The target is an HPr family phosphocarrier protein from Chloroflexota.

Target sequence: MEHRSSQAGPQDEKLEGKQQNRESGLSSNARSPLPDGRPAHPEPPLQASRSVVVTVSDPRGLHLRSGRDVVRIASRFQARITAANLSRNTNAVDLKSILQLMQLQARQGHSLHLDASGPDADAAIEALCSLF

Starting minibinder sequence: SAESRRMMRLLLQFAMSGNQVAFEQLTRLVAEVTGEPENFGDEEDDEGLSEDDKRFARMVEREAFNKLGKPSSLQKRVIKKAIRLQLKD

Folding the sequences together gives this model.
Amino acid sequence: MEHRSSQAGPQDEKLEGKQQNRESGLSSNARSPLPDGRPAHPEPPLQASRSVVVTVSDPRGLHLRSGRDVVRIASRFQARITAANLSRNTNAVDLKSILQLMQLQARQGHSLHLDASGPDADAAIEALCSLF
Amino acid sequence: SAESRRMMRLLLQFAMSGNQVAFEQLTRLVAEVTGEPENFGDEEDDEGLSEDDKRFARMVEREAFNKLGKPSSLQKRVIKKAIRLQLKD
Repeated sequence: MEHRSSQAGPQDEKLEGKQQNRESGLSSNARSPLPDGRPAHPEPPLQASRSVVVTVSDPRGLHLRSGRDVVRIASRFQARITAANLSRNTNAVDLKSILQLMQLQARQGHSLHLDASGPDADAAIEALCSLF
Repeated sequence: SAESRRMMRLLLQFAMSGNQVAFEQLTRLVAEVTGEPENFGDEEDDEGLSEDDKRFARMVEREAFNKLGKPSSLQKRVIKKAIRLQLKD
């Protein structure tokens, strides 16, 4: 019997298997439990929810003096504002607390995930982005 | 030195969170930097700090002392001095 390595039958099975494996793999991964550090239930949205990723540009990182500016700006808004250091895989912290902010141990070049929810979330995110 | 300032920032963070070893190391570093004995007396050096800096220092102190619960007098003095050294830089 003649074997044709480019036969449509084998390619069809291979192609079908690849598609099924990819979709099945994605579905299985999507069913994983929520990661640690996220509440078991999402908080209900109050008014608006906004998030952004910023990069720390200050050569000294997020130190006490620059942290003061972040806390001061964040405290102007009613929104609930958190940050996580993606470069260090930290949990989210309250950006209105200087002690929690220092736990990020953010250095120049680190990526921070900022999240704000509340009536002034957009304005809060915009103001905070200008600090980084 | 920049290395001493970076070390003090790290030690201060852990000391304000209740780490006893970090507090002891912070105490020695502050004494070395200031030239003061490790008992530090009750004198605080606010020279060179704006009113805004003093207000911020008190806010950081309040958060730290609340987290510590019942900090000793020495813990309070060391933390207060370290915060002010960090703000002067």

All structures here are computed rather than measured, so every effect on binding is a prediction.

Which binds the target more strongly, the starting design or its Asp52Ala/Leu87Arg mutant?

Prediction: The starting design, by far, so it serves as the current lead. Its Asp52 forms salt bridges with target Arg68 and Arg72, while its Leu87 rests against target Leu64 and makes a backbone hydrogen bond to target Arg65. The mutant cannot be placed reliably. Removing an acid and adding a positive charge probably both clash with this arginine-rich surface.

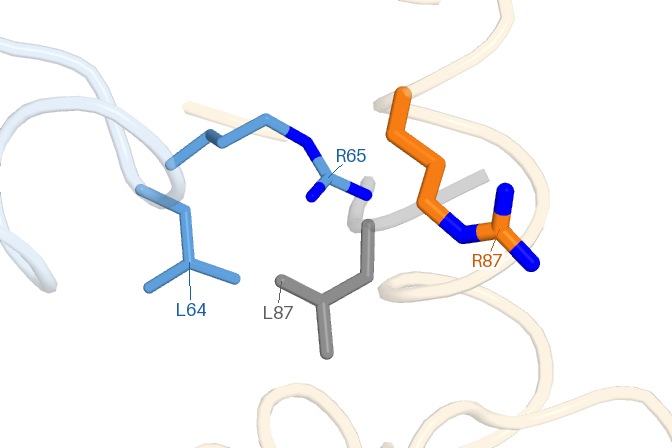
Leu87Arg is overlaid on the earlier design's pose near target Leu64 and Arg65, with the old side chain gray, the new one orange and target residues blue. The close-ups each come from a single predicted structure, whose polar contacts are dashed; the text counts only contacts that most of the models share.

Does the Gln13Arg/Asp52Asn mutant gain or lose affinity for the target?

Prediction: It loses a great deal. In the current lead, Gln13 lies against target Met102 and Asp52 pairs with target arginines. The substitutions put a charge beside the methionine and neutralize the acid. Either could hurt, and no dependable model of the complex emerges to separate them.

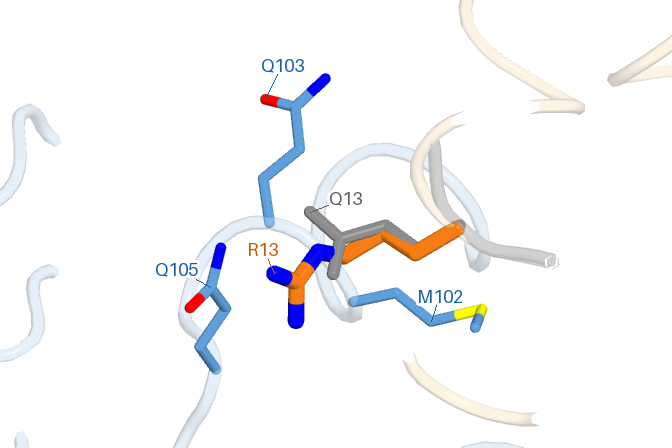
Gln13Arg is overlaid on the earlier design's pose beside target Met102, Gln103 and Gln105.

Briefly, what does Glu63Ile do to binding?

Prediction: It impairs it severely. Glu63, on binder helix 3, hydrogen-bonds to target Ser97 and the backbone of target Leu99, and packs against both residues. The mutant has no convincing bound arrangement. Isoleucine cannot make those bonds, and its shorter, branched side chain may also lack the reach and flexibility to compensate through packing.

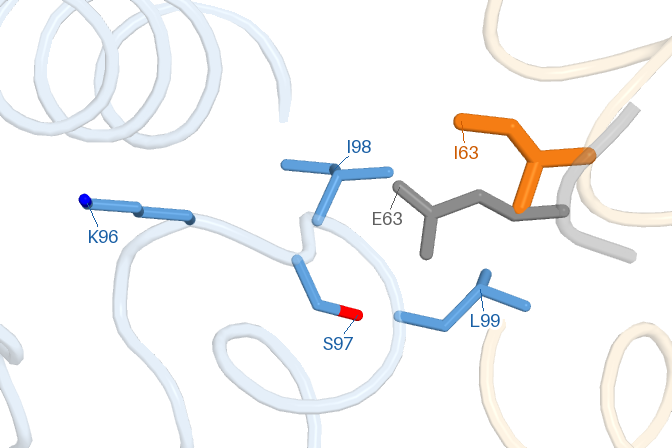
Glu63Ile is shown with target Ser97, Ile98 and Leu99.

What happens to binding when the binder carries Gln13Arg and Leu87Phe?

Prediction: It probably deteriorates sharply. The original side chains touch target Met102 and Leu64, respectively, but the mutant's placement is uncertain. Arginine may suit a nonpolar neighbor poorly, or the rigid ring may not fit where leucine does.

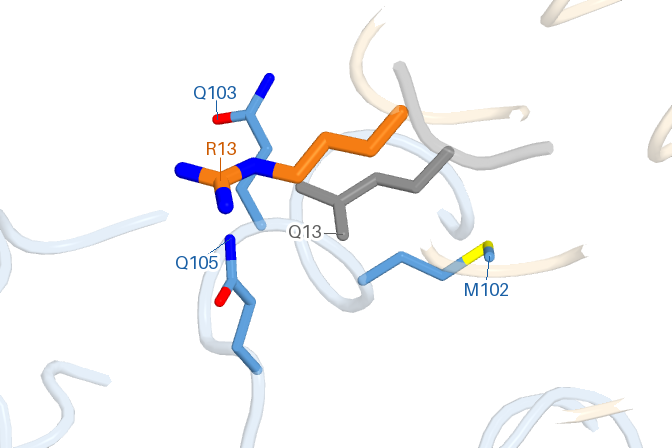
Gln13Arg is superimposed on the earlier design's pose near target Met102, Gln103 and Gln105.

Is the interaction likely to be reinforced by Asp53Glu?

Prediction: No, it is likely undermined. Binder Asp53 forms salt bridges with target Arg65 and Arg68, whereas glutamate only grazes them. Since the charge is unchanged, the extra methylene group presumably carries the carboxylate out of position.

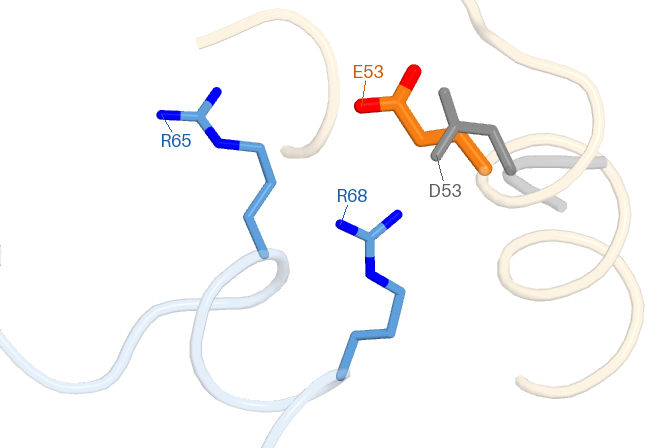
Asp53Glu is shown with target Arg65 and Arg68.

Rank Val60Glu against the current lead: which binds more strongly?

Prediction: The current lead, by a wide margin. Val60, on binder helix 3, sits against target Ile98, and with glutamate there the complex cannot be modeled with confidence. Burying a carboxylate against a hydrocarbon side chain probably strips away its water with nothing offered in return.

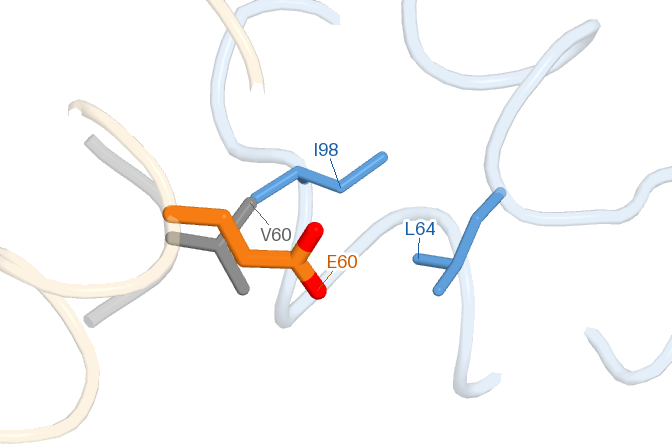
Val60Glu appears beside target Leu64 and Ile98.

Is affinity gained or lost with Asp53Ser and Asp89Thr?

Prediction: It is lost. Binder Ser53 hydrogen-bonds to target Arg68 but gives up the aspartate's salt bridges. At the binder's tail, Asp89 only brushes target Arg60, while Thr89 makes a backbone hydrogen bond to target Arg65. Binder Arg9 also loses its bond to the backbone of target Arg60. The new bonds apparently fail to repay these losses.

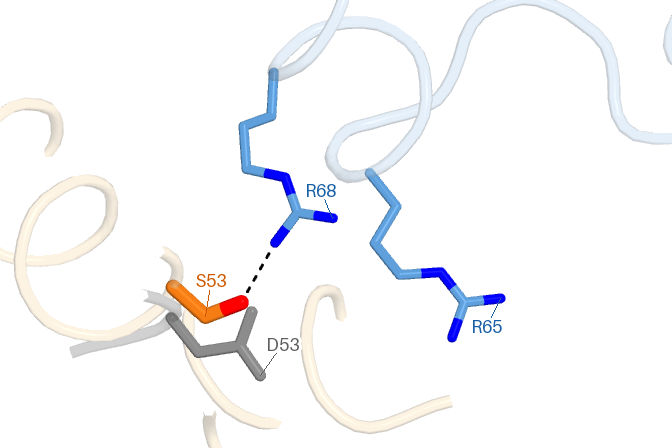
Asp53Ser appears with target Arg65 and Arg68.

In short, how do Asp52Asn and Asp89Ser affect binding?

Prediction: They impair it. Neither new residue holds a steady contact, so position 52 no longer pairs with target Arg68 and Arg72. The bond from binder Arg9 to target Arg60 goes too. Asparagine has nearly the shape of aspartate, which suggests that the charge matters, although the tail substitution may contribute.

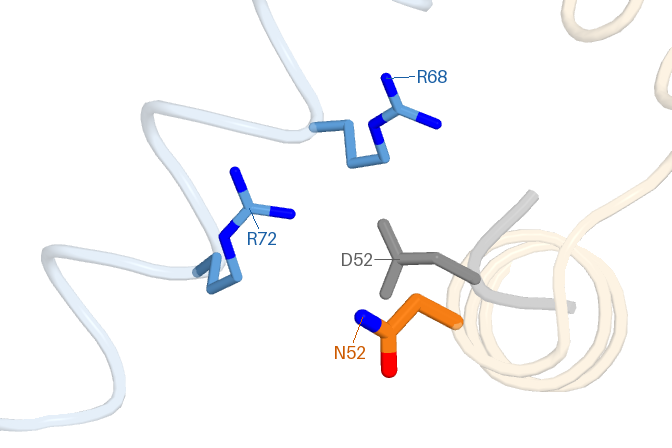
Asp52Asn is shown with target Arg68 and Arg72.

What becomes of binding with Phe56Asp and Ile83Phe?

Prediction: It probably falls steeply. Binder Phe56 nestles among target Leu64, Arg68 and Ile98, while binder Ile83 only skims that leucine. The mutant yields no trustworthy placement. A small acid probably cannot replace the ring's broad nonpolar surface, and added bulk at position 83 may also interfere.

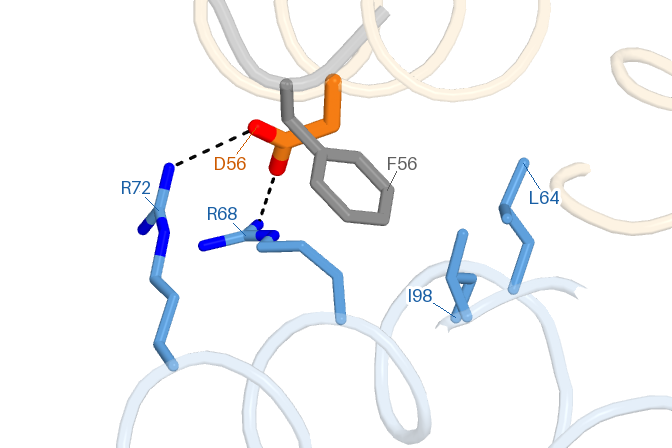
Phe56Asp is shown among target Leu64, Arg68, Arg72 and Ile98.

Is Val60Phe likely to strengthen the interaction?

Prediction: No, it likely weakens it greatly. Valine touches target Ile98, and phenylalanine reaches target Leu64 and Leu99 as well. Binder Gln13 also gains a hydrogen bond to the backbone of target Met102. However, binder Asp52 loses its salt bridge to target Arg68, and binder Arg9 its bond to target Arg60. The larger ring may shift the rest of the interface.

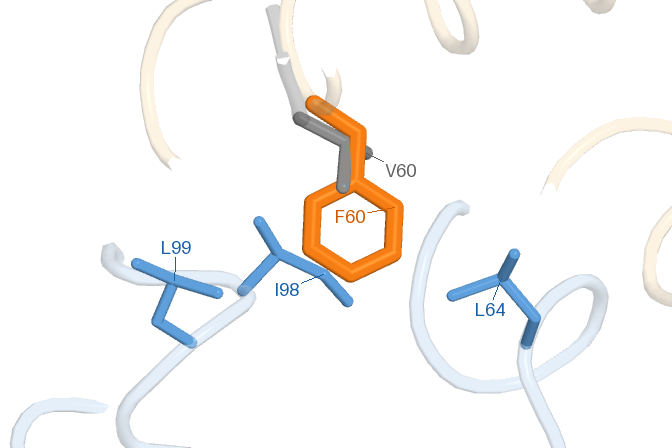
Val60Phe appears with target Leu64, Ile98 and Leu99.

Which holds the target more tightly, the Asp53His/Lys67Arg mutant or the current lead?

Prediction: The current lead, by a long way. Its Asp53 pairs with target Arg65 and Arg68, and its Lys67 leans on target Leu99. The mutant's contacts are too uncertain to read. Losing the acid is a plausible cause, given the other results at position 53, but Lys67Arg may share the blame.

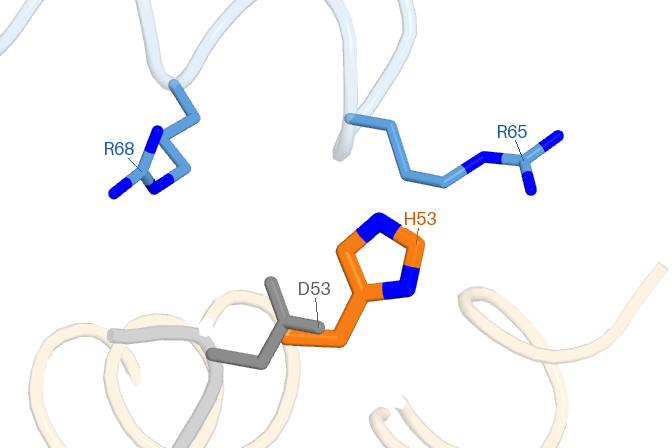
Asp53His is shown beside target Arg65 and Arg68.

Does the Glu43Asp mutant gain or lose affinity?

Prediction: Neither; affinity is about the same, and the substitution is not kept. Position 43 lies in a binder loop, where neither acid makes lasting contact with the target, so side-chain length probably matters little.

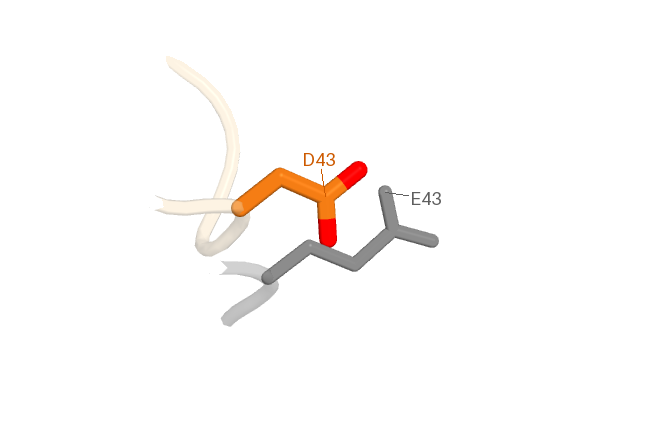
Glu43Asp is shown with no target residue near enough to draw.

Briefly, what is the effect of Gln13Val on binding?

Prediction: It improves it, and this mutant becomes the current lead. On binder helix 1, valine keeps the glutamine's contact with target Met102 and adds one with target Gln103. A compact nonpolar side chain probably suits the methionine and the carbon portion of Gln103 better than a flexible amide does.

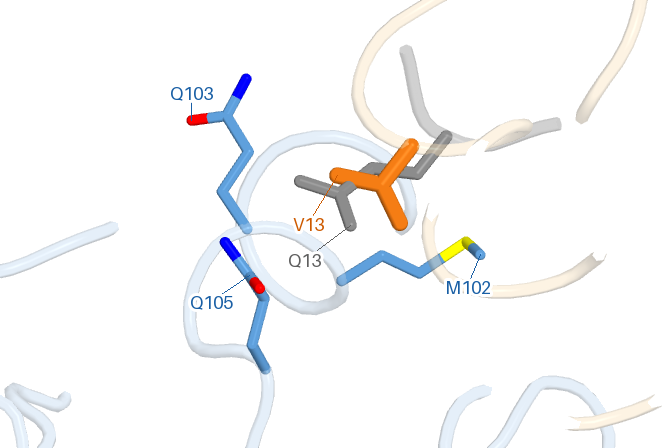
Gln13Val appears with target Met102, Gln103 and Gln105.

What happens to binding when Val60Phe is added to the current lead, which now carries Val13?

Prediction: It probably deteriorates. The ring again extends beyond target Ile98 to Leu64 and Leu99, and binder Glu63 regains a hydrogen bond to the backbone of target Leu99. Yet binder Ala64 loses contact with that leucine, and binder Arg9 its bond to target Arg60. Extra bulk here seems to cost more than it earns.

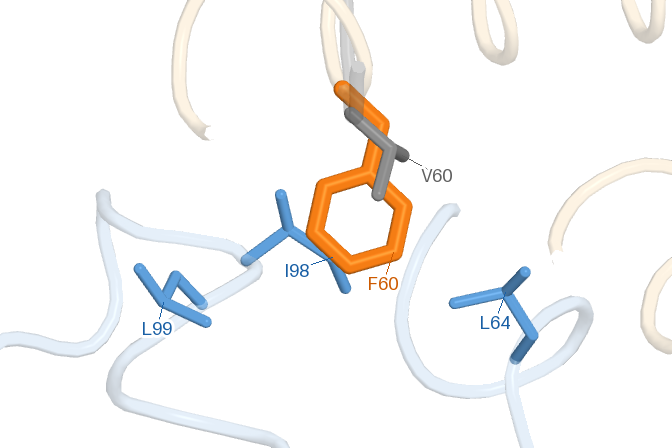
Val60Phe is shown beside target Leu64, Ile98 and Leu99.

Is the interaction likely to be reinforced by Glu63Met?

Prediction: No, it is likely left much as it is, and Glu63 stays. Methionine gives up the hydrogen bond to target Ser97 but lies against target Ile98 and Leu99. Binder Leu12 picks up target Met102, while binder Ala64 and Lys67 let go of target Leu99. A long, flexible side chain can apparently trade polar bonding for packing in a way that isoleucine, tried on the starting design, cannot.

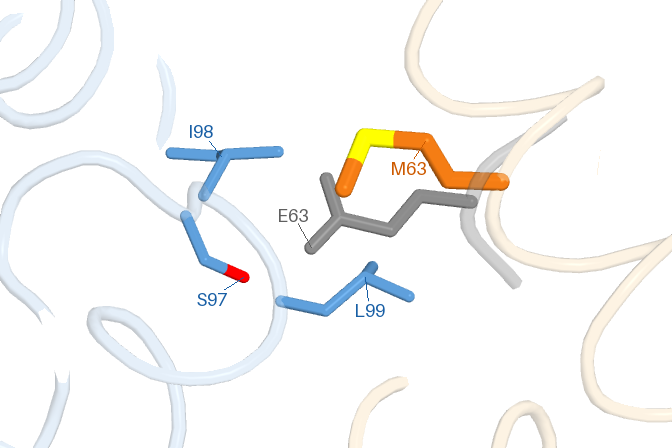
Glu63Met appears with target Ser97, Ile98 and Leu99.

Rank the Asp52Lys/Lys67Tyr mutant against the current lead: which binds more strongly?

Prediction: The current lead appears far stronger. Binder Tyr67 touches target Leu99, as the lysine does, but Lys52 replaces the aspartate's salt bridges with a positive charge near target Arg72. Turning attraction into repulsion is the likelier cause, though the substitutions are not tested separately.

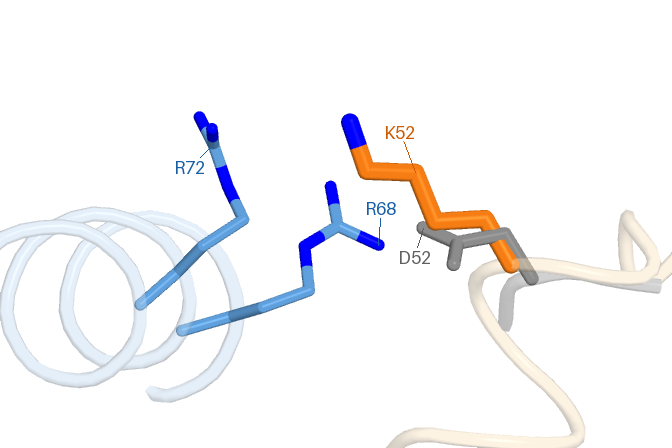
Asp52Lys is shown with target Arg68 and Arg72.

Does the binder gain or lose affinity with Arg9Leu and Ser17Met?

Prediction: It gains affinity, and both substitutions join the current lead. Binder Leu9 gives up the hydrogen bond to the backbone of target Arg60, but keeps contact with target His63 and adds target Met102. Binder Met17 packs against target Gln103, where serine makes a hydrogen bond. Binder Glu63 also gains bonds to the backbone of target Ile98 and Leu99. A more nonpolar face on helix 1 may seat the binder better, though neither substitution can be credited alone.

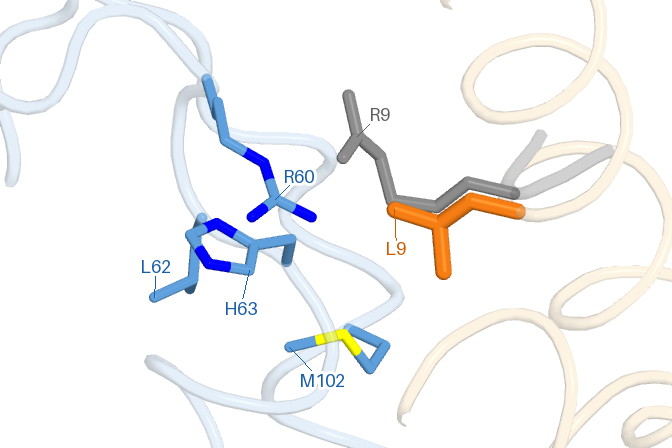
Arg9Leu appears among target Arg60, Leu62, His63 and Met102.

In short, what do Arg6Ile and Phe56Glu do to binding?

Prediction: They impair it greatly and are not kept. Arg6Ile removes a positive charge near target Arg107, along with most of the contact there. Binder Glu56 still touches target Arg68 and forms a salt bridge with target Arg72, but loses the ring's packing against target Leu64 and Ile98. Binder Asp52 also loses its salt bridge to target Arg68, and binder Met59 parts from target Ile98. The new charge pair probably cannot make up for so much.

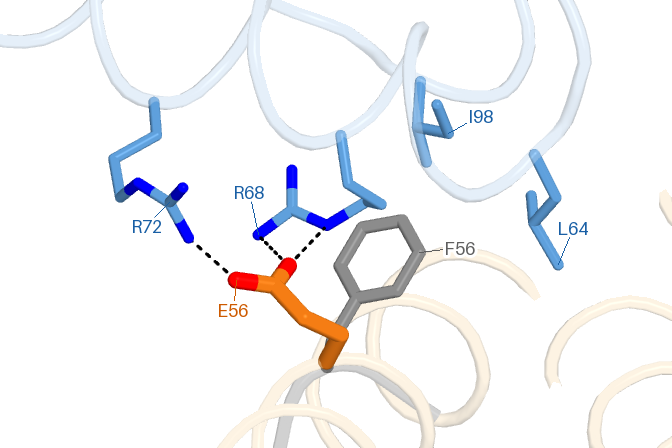
Phe56Glu is shown among target Leu64, Arg68, Arg72 and Ile98.

The best design overall carries Arg9Leu, Gln13Val and Ser17Met. It is predicted to bind far better than the starting design, with a confidently modeled interface.

Final sequence: SAESRRMMLLLLVFAMMGNQVAFEQLTRLVAEVTGEPENFGDEEDDEGLSEDDKRFARMVEREAFNKLGKPSSLQKRVIKKAIRLQLKD

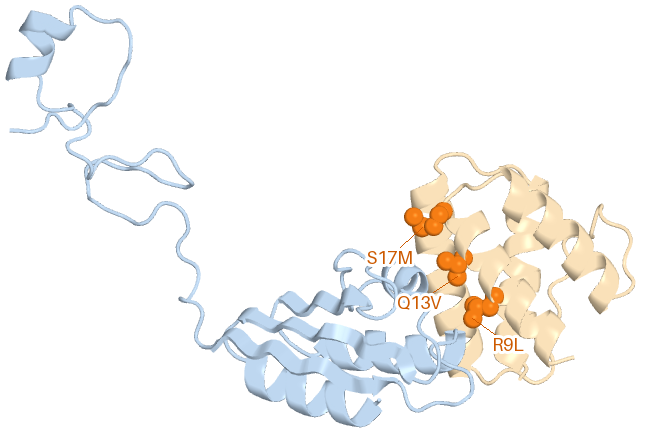
The whole final complex shows the target in pale blue and the binder in pale orange, with side chains that differ from the start as orange spheres.

The predictions favor a binder that covers the target's nonpolar patch and pairs with the arginines beside it. On binder helix 3, that means aromatic Phe56, Met59 and compact Val60 over target Ile98, with Asp52 and Asp53 facing the cluster of target Arg65, Arg68 and Arg72. Binder position 63 suits a long, flexible glutamate or methionine near target Leu99. On helix 4, binder Ile83, Gln86 and Leu87 cover target Leu64. The predicted gains come from helix 1, where nonpolar Leu9, Val13 and Met17 meet the surface formed by target His63, Met102 and Gln103.

The predictions disfavor lengthening binder Asp53, placing an acid or a large ring at position 60, and putting isoleucine at 63. On the less direct evidence of paired substitutions, they also argue against removing the negative charge at 52 or 53, exchanging Phe56 for an acid, and placing arginine at 13.